Reading substitutions in a minibinder against a glutaredoxin domain

The target, a glutaredoxin domain-containing protein: MQHVKIVVYTTPTCPYCKKAKNYFKQLGLKFKEYDVSKDQKAAERMYKKSGQLGVPVIEIGNQIVVGFDKAKIDRLLGIN

The starting design, a 90-residue minibinder: SDKEIEREVERALKRAIRLAKKAKSEEEAFKILLRLSDTMQELVYKAKNPKKIEKIVEKYAGELKKAGKKYGMEKFDMEREVAQLIAALQ

Computed backbone of the complex, before any changes:
Amino acid sequence: MQHVKIVVYTTPTCPYCKKAKNYFKQLGLKFKEYDVSKDQKAAERMYKKSGQLGVPVIEIGNQIVVGFDKAKIDRLLGIN
Amino acid sequence: SDKEIEREVERALKRAIRLAKKAKSEEEAFKILLRLSDTMQELVYKAKNPKKIEKIVEKYAGELKKAGKKYGMEKFDMEREVAQLIAALQ
């Protein structure tokens, strides 16, 4: 059972979104994905939470990670 | 090459400003700026040395901020987004 909720905001052509999703898959972690190019409400939530329009934006619990910042992701997941 | 990427950056910025000026709604403007952010991310990730992209974005930052403010997007800052993207690569 996974203890932390993970959300990834993406677009279909975003290469670092793909890298982020693959990293979570490699770790065996489940995540919810929102395609902000098709989901206007998800794009607005992403903007409200992060202050930016660029993907990926990643939620780990209550924390926001802008971009595929592996060091920050690892810290928030307790890997480092 | 980085020169080709830099030309693409400038073209994308100019196009987004032109389209945002013609936008008829907050929803349309949001989509235009969202697409710009996606394009900037792609170009920053392709560049071998993306620091010049920051300088190019700086030239258009005022117009982009005006476009965002017009539609209630006061937090939008393309310079900050590009700086954050570059920092994440390091």

The site includes target P15 and Y16, a helix bearing Q40, A43, E44 and Y47, a loop from G51 to V55, and V66 on a strand. The binder meets it with its second helix, its fourth helix and the loop preceding the fourth. Every substitution is in the binder. All structures and binding outcomes here are computational estimates, and none has been measured.

Problem. The first candidate carries Y45N and Q84N. Y45, on the second helix, rests against target P15 and Y16, while Q84, on the fourth, touches target V66. What does shortening both do?

Solution. The pair is predicted to be harmless, with no clear gain, so the starting design remains the working design. Both asparagines only graze the target, while binder E27 picks up target Q40. The contacts do not explain why the losses cost so little.

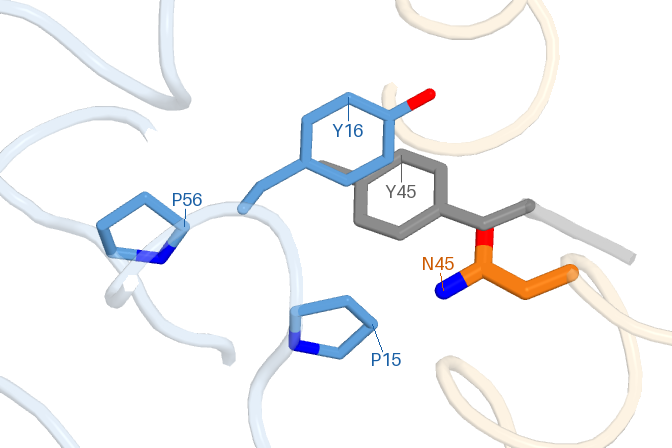
Y45N beside target P15, Y16 and P56, with the old side chain gray, the new one orange and target residues blue. Only one of the repeated predictions is pictured each time, with dashes for its possible hydrogen bonds; only those that persist from model to model count as bonds in the text.

Problem. F30 lies among target Q40, A43, E44, Y47 and L53, and Q41, also on the second helix, hydrogen-bonds to the backbone of target V55. How do F30D and Q41A fare?

Solution. They are predicted to be very harmful, and the candidate cannot be placed reliably on the target. Aspartate would bring negative charge to a largely nonpolar patch beside target E44, and alanine has no side-chain hydrogen bond to offer. Either could be responsible.

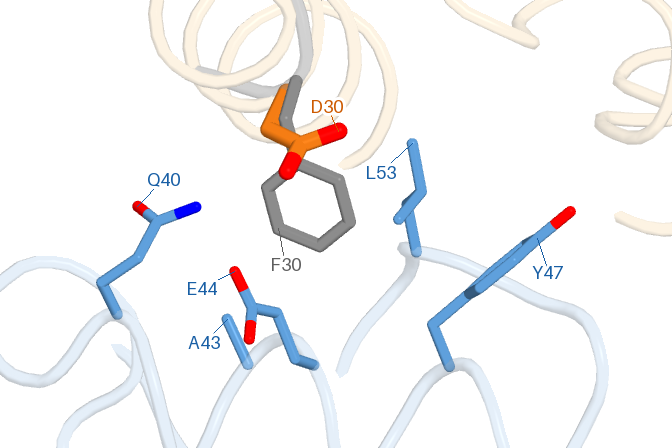
F30D, overlaid on the earlier design's pose, with target Q40, A43, E44, Y47 and L53.

Problem. E27, on the second helix, skims target Q40. E81, on the fourth, touches target Q52 and hydrogen-bonds to the backbone of L53 and G54. What follows from E27K with E81N?

Solution. The combination is predicted to be helpful and becomes the working design. K27 finds no steady partner, but N81 and binder Q84 hydrogen-bond to target Q52, and binder A88 reaches target G67 and D69. These gains may outweigh the lost backbone bonds, including that of binder R80 to target G51, though neither substitution can be credited alone.

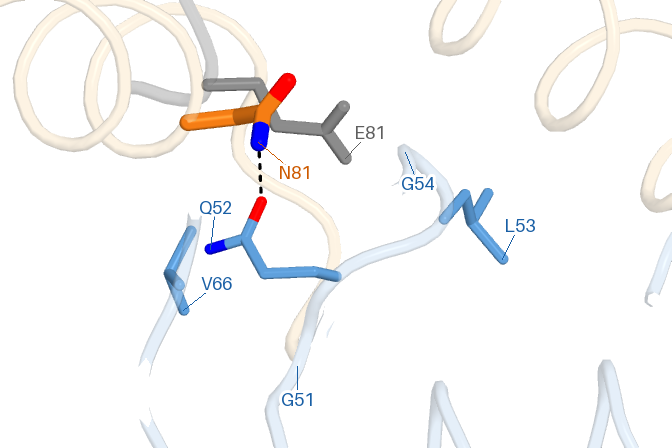
E81N with target G51, Q52, L53, G54 and V66.

Problem. Consider L33Q, Y45W and Q84R. L33, on the second helix, brushes target L53, Y45 contacts target Y16, and Q84 bonds to target Q52 while touching V66. How does the trio compare?

Solution. It is predicted to be very harmful. Q33 stays marginal and W45 keeps Y16, but R84 turns to the backbone of target G51. Neither it nor binder N81 now bonds to target Q52, and binder M73 leaves target Y47. Disturbance along this stretch of the target is a plausible cause.

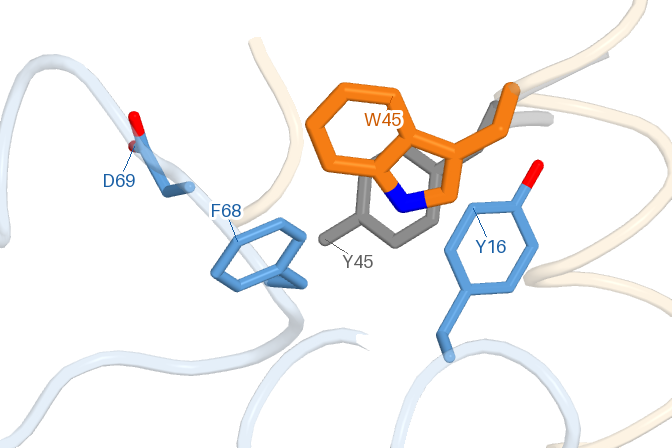
Y45W near target Y16, F68 and D69, with the old binder overlaid on the new pose.

Problem. L34, on the second helix, sits against target A43 and L53. E74, in the loop, bonds through its backbone to target Y47. What happens with L34V and E74I?

Solution. The pair is predicted to be very harmful, leaving no dependable pose. Valine is shorter and less suited to a helix, while isoleucine may reshape the loop, but their effects cannot be separated.

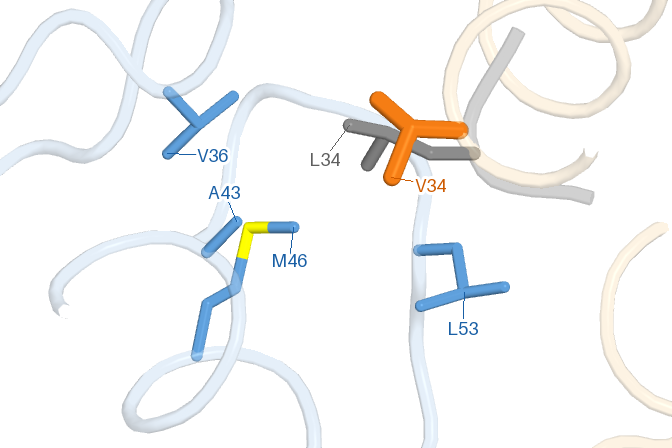
L34V with target V36, A43, M46 and L53.

Problem. A candidate combines S37T, K75R and N81D. Binder S37, on the second helix, touches target L53, and N81 bonds to target Q52. K75, in the loop, contacts target Y47 and G51, bonding to Y47 and the K48 backbone. What is the result?

Solution. Together they are predicted to be helpful, and all are carried forward. T37 keeps L53, and R75 adds a bond to the backbone of target Y47. Binder Q41 engages target G54 and V55, and binder M73 regains L53. Arginine may suit the exposed carbonyls at the end of the target helix, though the credit is shared. The bonds to Q52 vanish, so they appear dispensable.

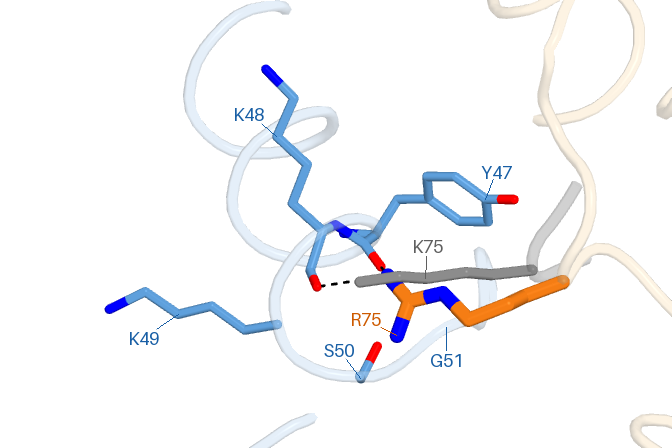
K75R beside target Y47, K48, K49, S50 and G51.

Problem. E74 now makes only glancing contact with target Y47, and L89, on the fourth helix, leans on target Y16. What do E74K and L89F do?

Solution. They are predicted to be harmful. Each keeps its predecessor's contact, but binder R75 loses its bond to the target K48 backbone. A new positive charge next door might unsettle R75, although the bulkier F89 could also contribute.

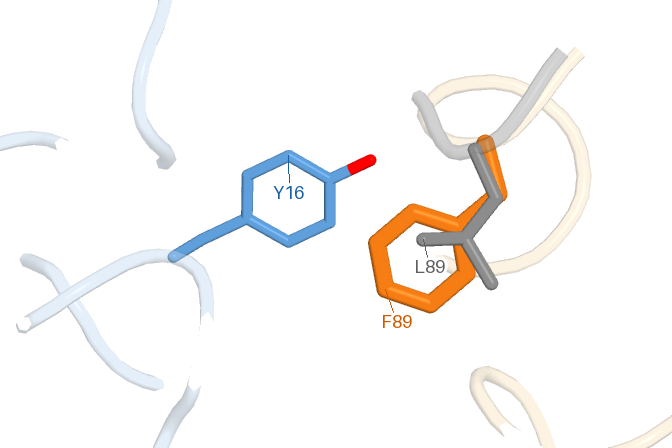
L89F beside target Y16.

Problem. What if the leucine against target Y16 is trimmed, with L89A alone?

Solution. This is predicted to be harmful. Alanine scarcely reaches Y16, and binder Q41 slips off target G54. Leucine probably supplies useful nonpolar cover for the tyrosine ring.

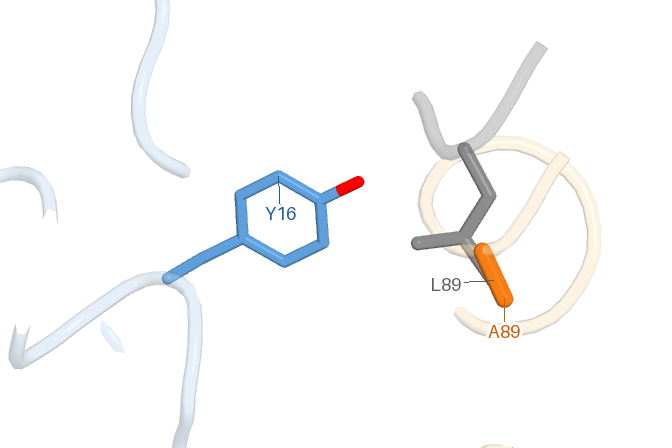
L89A beside target Y16.

Problem. F30 contacts target A43, E44, Y47 and L53, and Y45 covers target P15 and Y16. How does F30S with Y45F turn out?

Solution. The candidate is predicted to be very harmful. F45 preserves the tyrosine's contacts, whereas S30 hardly meets the target and binder L34 loses target A43. Removing the ring at position 30 is the likelier cause.

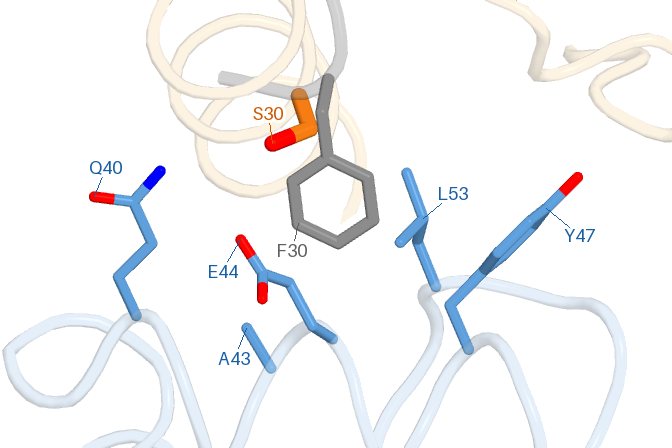
F30S with target Q40, A43, E44, Y47 and L53.

Problem. R75 bonds to the backbone of target Y47 and K48 and touches G51, while L89 contacts target Y16. What comes of R75W with L89A?

Solution. The pairing is predicted to be very harmful. W75 lies against target Y47 and L53 without arginine's bonds, and binder F30 loses Y47. A89 does contact Y16 here, including through its backbone. Since L89A alone costs less, tryptophan probably adds damage by trading polar bonds for intrusive bulk.

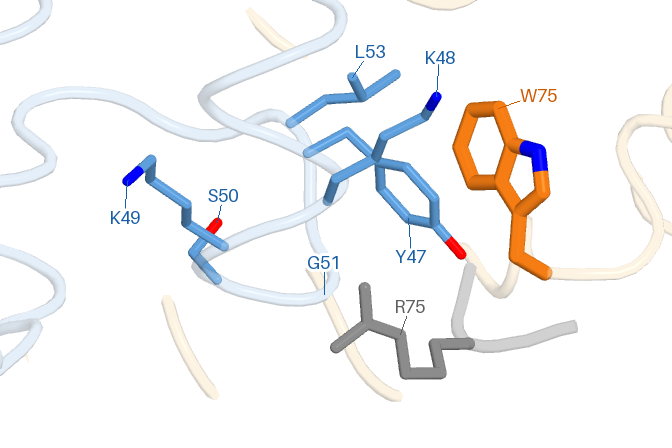
R75W with target Y47, K48, K49, S50, G51 and L53.

Problem. Take L34I, D38S and R80N. L34 meets target A43 and L53, D38 on the same helix grazes target T11, and R80 on the fourth bonds to the target G51 backbone. What is their joint effect?

Solution. It is predicted to be very harmful. I34 keeps its partners and adds target V36, and S38 remains peripheral. N80 has no stable contact, and binder R75 also leaves G51. Losing that hold may matter, as may the branching of isoleucine within a helix.

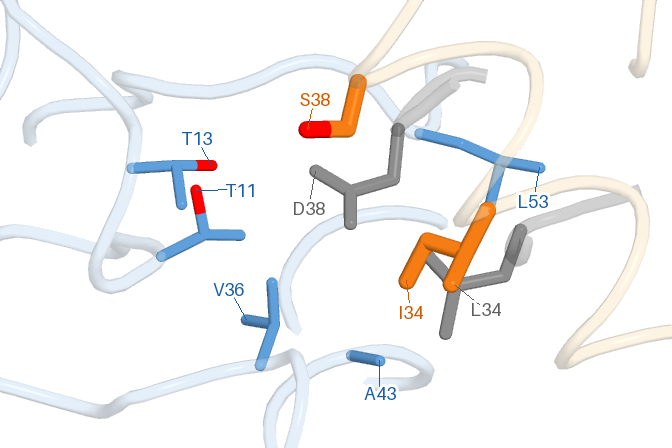
L34I and D38S with target T11, T13, V36, A43 and L53.

Problem. K27 lightly touches target Q40 and E44, L33 skims target L53, and R75 bonds to the backbone of target Y47 and K48. How do K27M, L33I and R75Q compare?

Solution. The set is predicted to be very harmful, even though M27 and I33 settle against Q40 and L53 respectively. Q75 retains only the bond from its own backbone to Y47, and binder L34 loses target A43. Glutamine may lack the reach and charge this spot favors, though it is not tested alone.

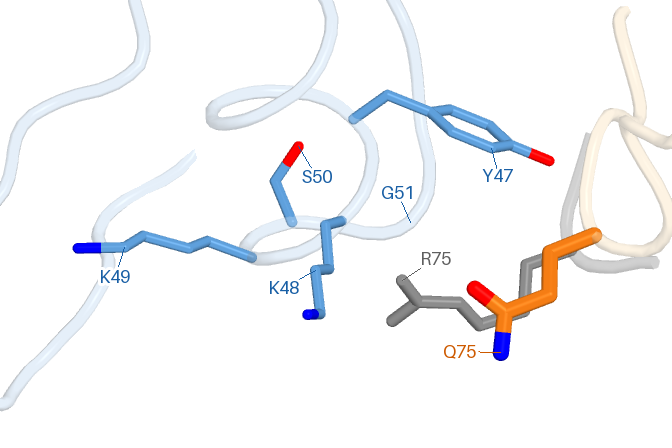
R75Q beside target Y47, K48, K49, S50 and G51.

Problem. A88, on the fourth helix, is just within reach of target Y16. What does A88Q do?

Solution. It is predicted to be helpful and joins the working design. Q88 hydrogen-bonds to the backbone of target V66. The longer polar side chain apparently reaches a strand that alanine cannot bond with.

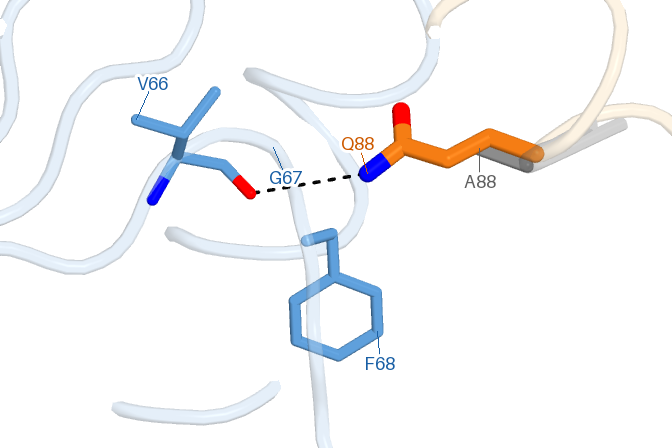
A88Q with target V66, G67 and F68.

Problem. Y45 still lies against target P15 and Y16. How does Y45N fare by itself?

Solution. Here it is predicted to be harmful. N45 keeps only P15, and binder Q88 shifts to target Y16, giving up V66. The ring may help keep Q88 in place, which would fit the tolerance of Y45N in the first candidate, where position 88 is alanine.

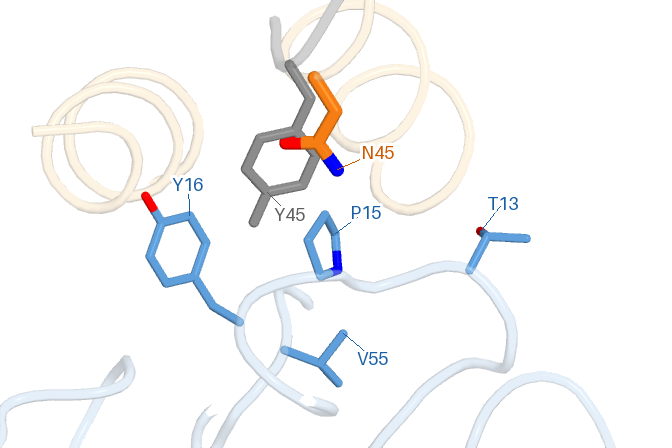
Y45N with target T13, P15, Y16 and V55.

Problem. F30 and the loop residue M73 both contact target Y47 and L53, and F30 also meets A43 and E44. What about F30Y with M73K?

Solution. The two are predicted to be very harmful. Y30 adds bonds to the backbone of target A43 and E44, but K73 loses L53, and a salt bridge between binder K27 and target E44 disappears. Burying a hydroxyl or a charge near this nonpolar patch may cost more than the new bonds repay.

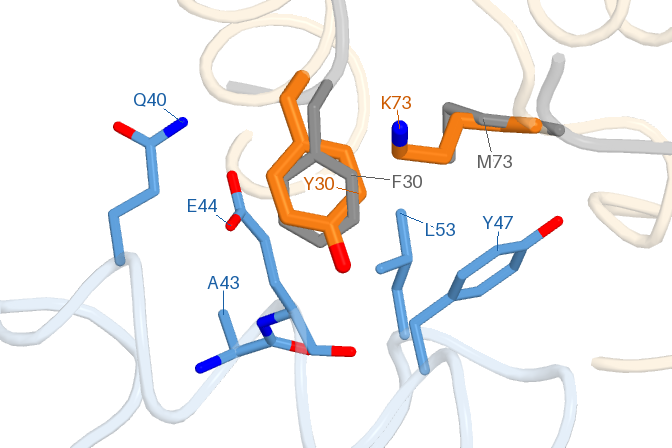
F30Y and M73K with target Q40, A43, E44, Y47 and L53.

Problem. L33 is at the fringe of target L53, while L34 presses against L53 and A43. What happens with L33R and L34K?

Solution. This candidate is predicted to be very harmful. R33 bonds to target Y47 and K34 to the target L53 backbone, yet binder M73 loses Y47 and binder Q41 loses target G54. Charges crowded around L53 likely disrupt the packing.

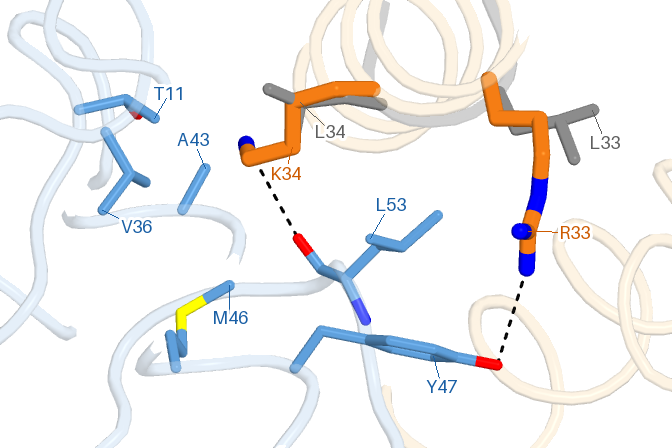
L34K and L33R with target T11, V36, A43, M46, Y47 and L53.

Problem. On the second helix, K31 touches target Q40 and D38 has little contact with target T11. What do K31R and D38L bring?

Solution. They are predicted to be helpful, and both are kept. R31 hydrogen-bonds to Q40, and L38 nestles against target T11 and S37. A better placed donor and added nonpolar surface could each contribute.

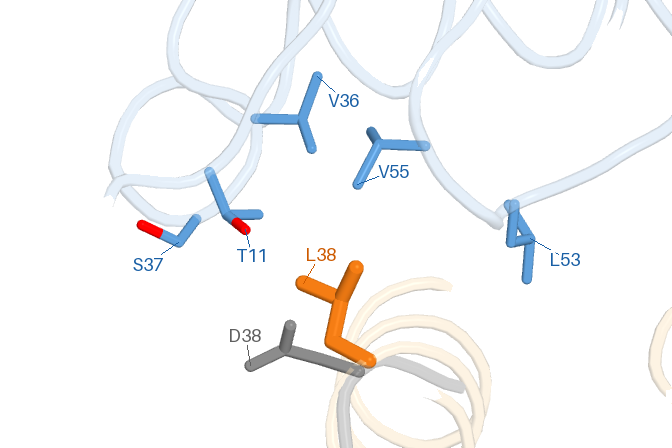
D38L with target T11, V36, S37, L53 and V55.

That candidate is the best overall, carrying E27K, K31R, S37T, D38L, K75R, A88Q and, by way of asparagine, E81D. Its modelled interface is confident, and its predicted binding is far better than that of the starting design.

The final sequence: SDKEIEREVERALKRAIRLAKKAKSEKEAFRILLRLTLTMQELVYKAKNPKKIEKIVEKYAGELKKAGKKYGMERFDMERDVAQLIAQLQ

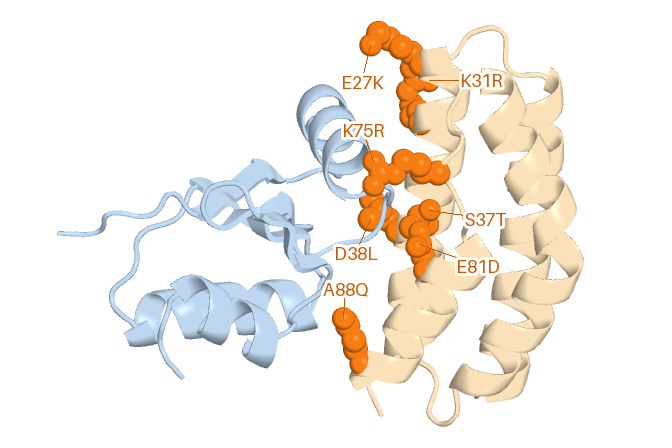
The final complex, with the target pale blue, the binder pale orange and side chains that differ from the start as orange spheres.

The predictions favor a nonpolar center, with binder F30, L34 and M73 gathered around target A43, Y47 and L53. Around it they favor long hydrogen-bond donors aimed at the target's backbone: Q41 to V55, R75 to K48, R80 to G51 and Q88 to V66. Target Y16 appears best covered by a ring at binder position 45 and leucine at 89. At the rim, the best design has K27 and R31 facing target E44 and Q40, and L38 against target T11, though each arrives with other substitutions.

The predictions disfavor candidates that shrink the central residues or make them polar, replace R75, or trim L89. Extra hydrogen bonds do not rescue a candidate whose central packing is disturbed.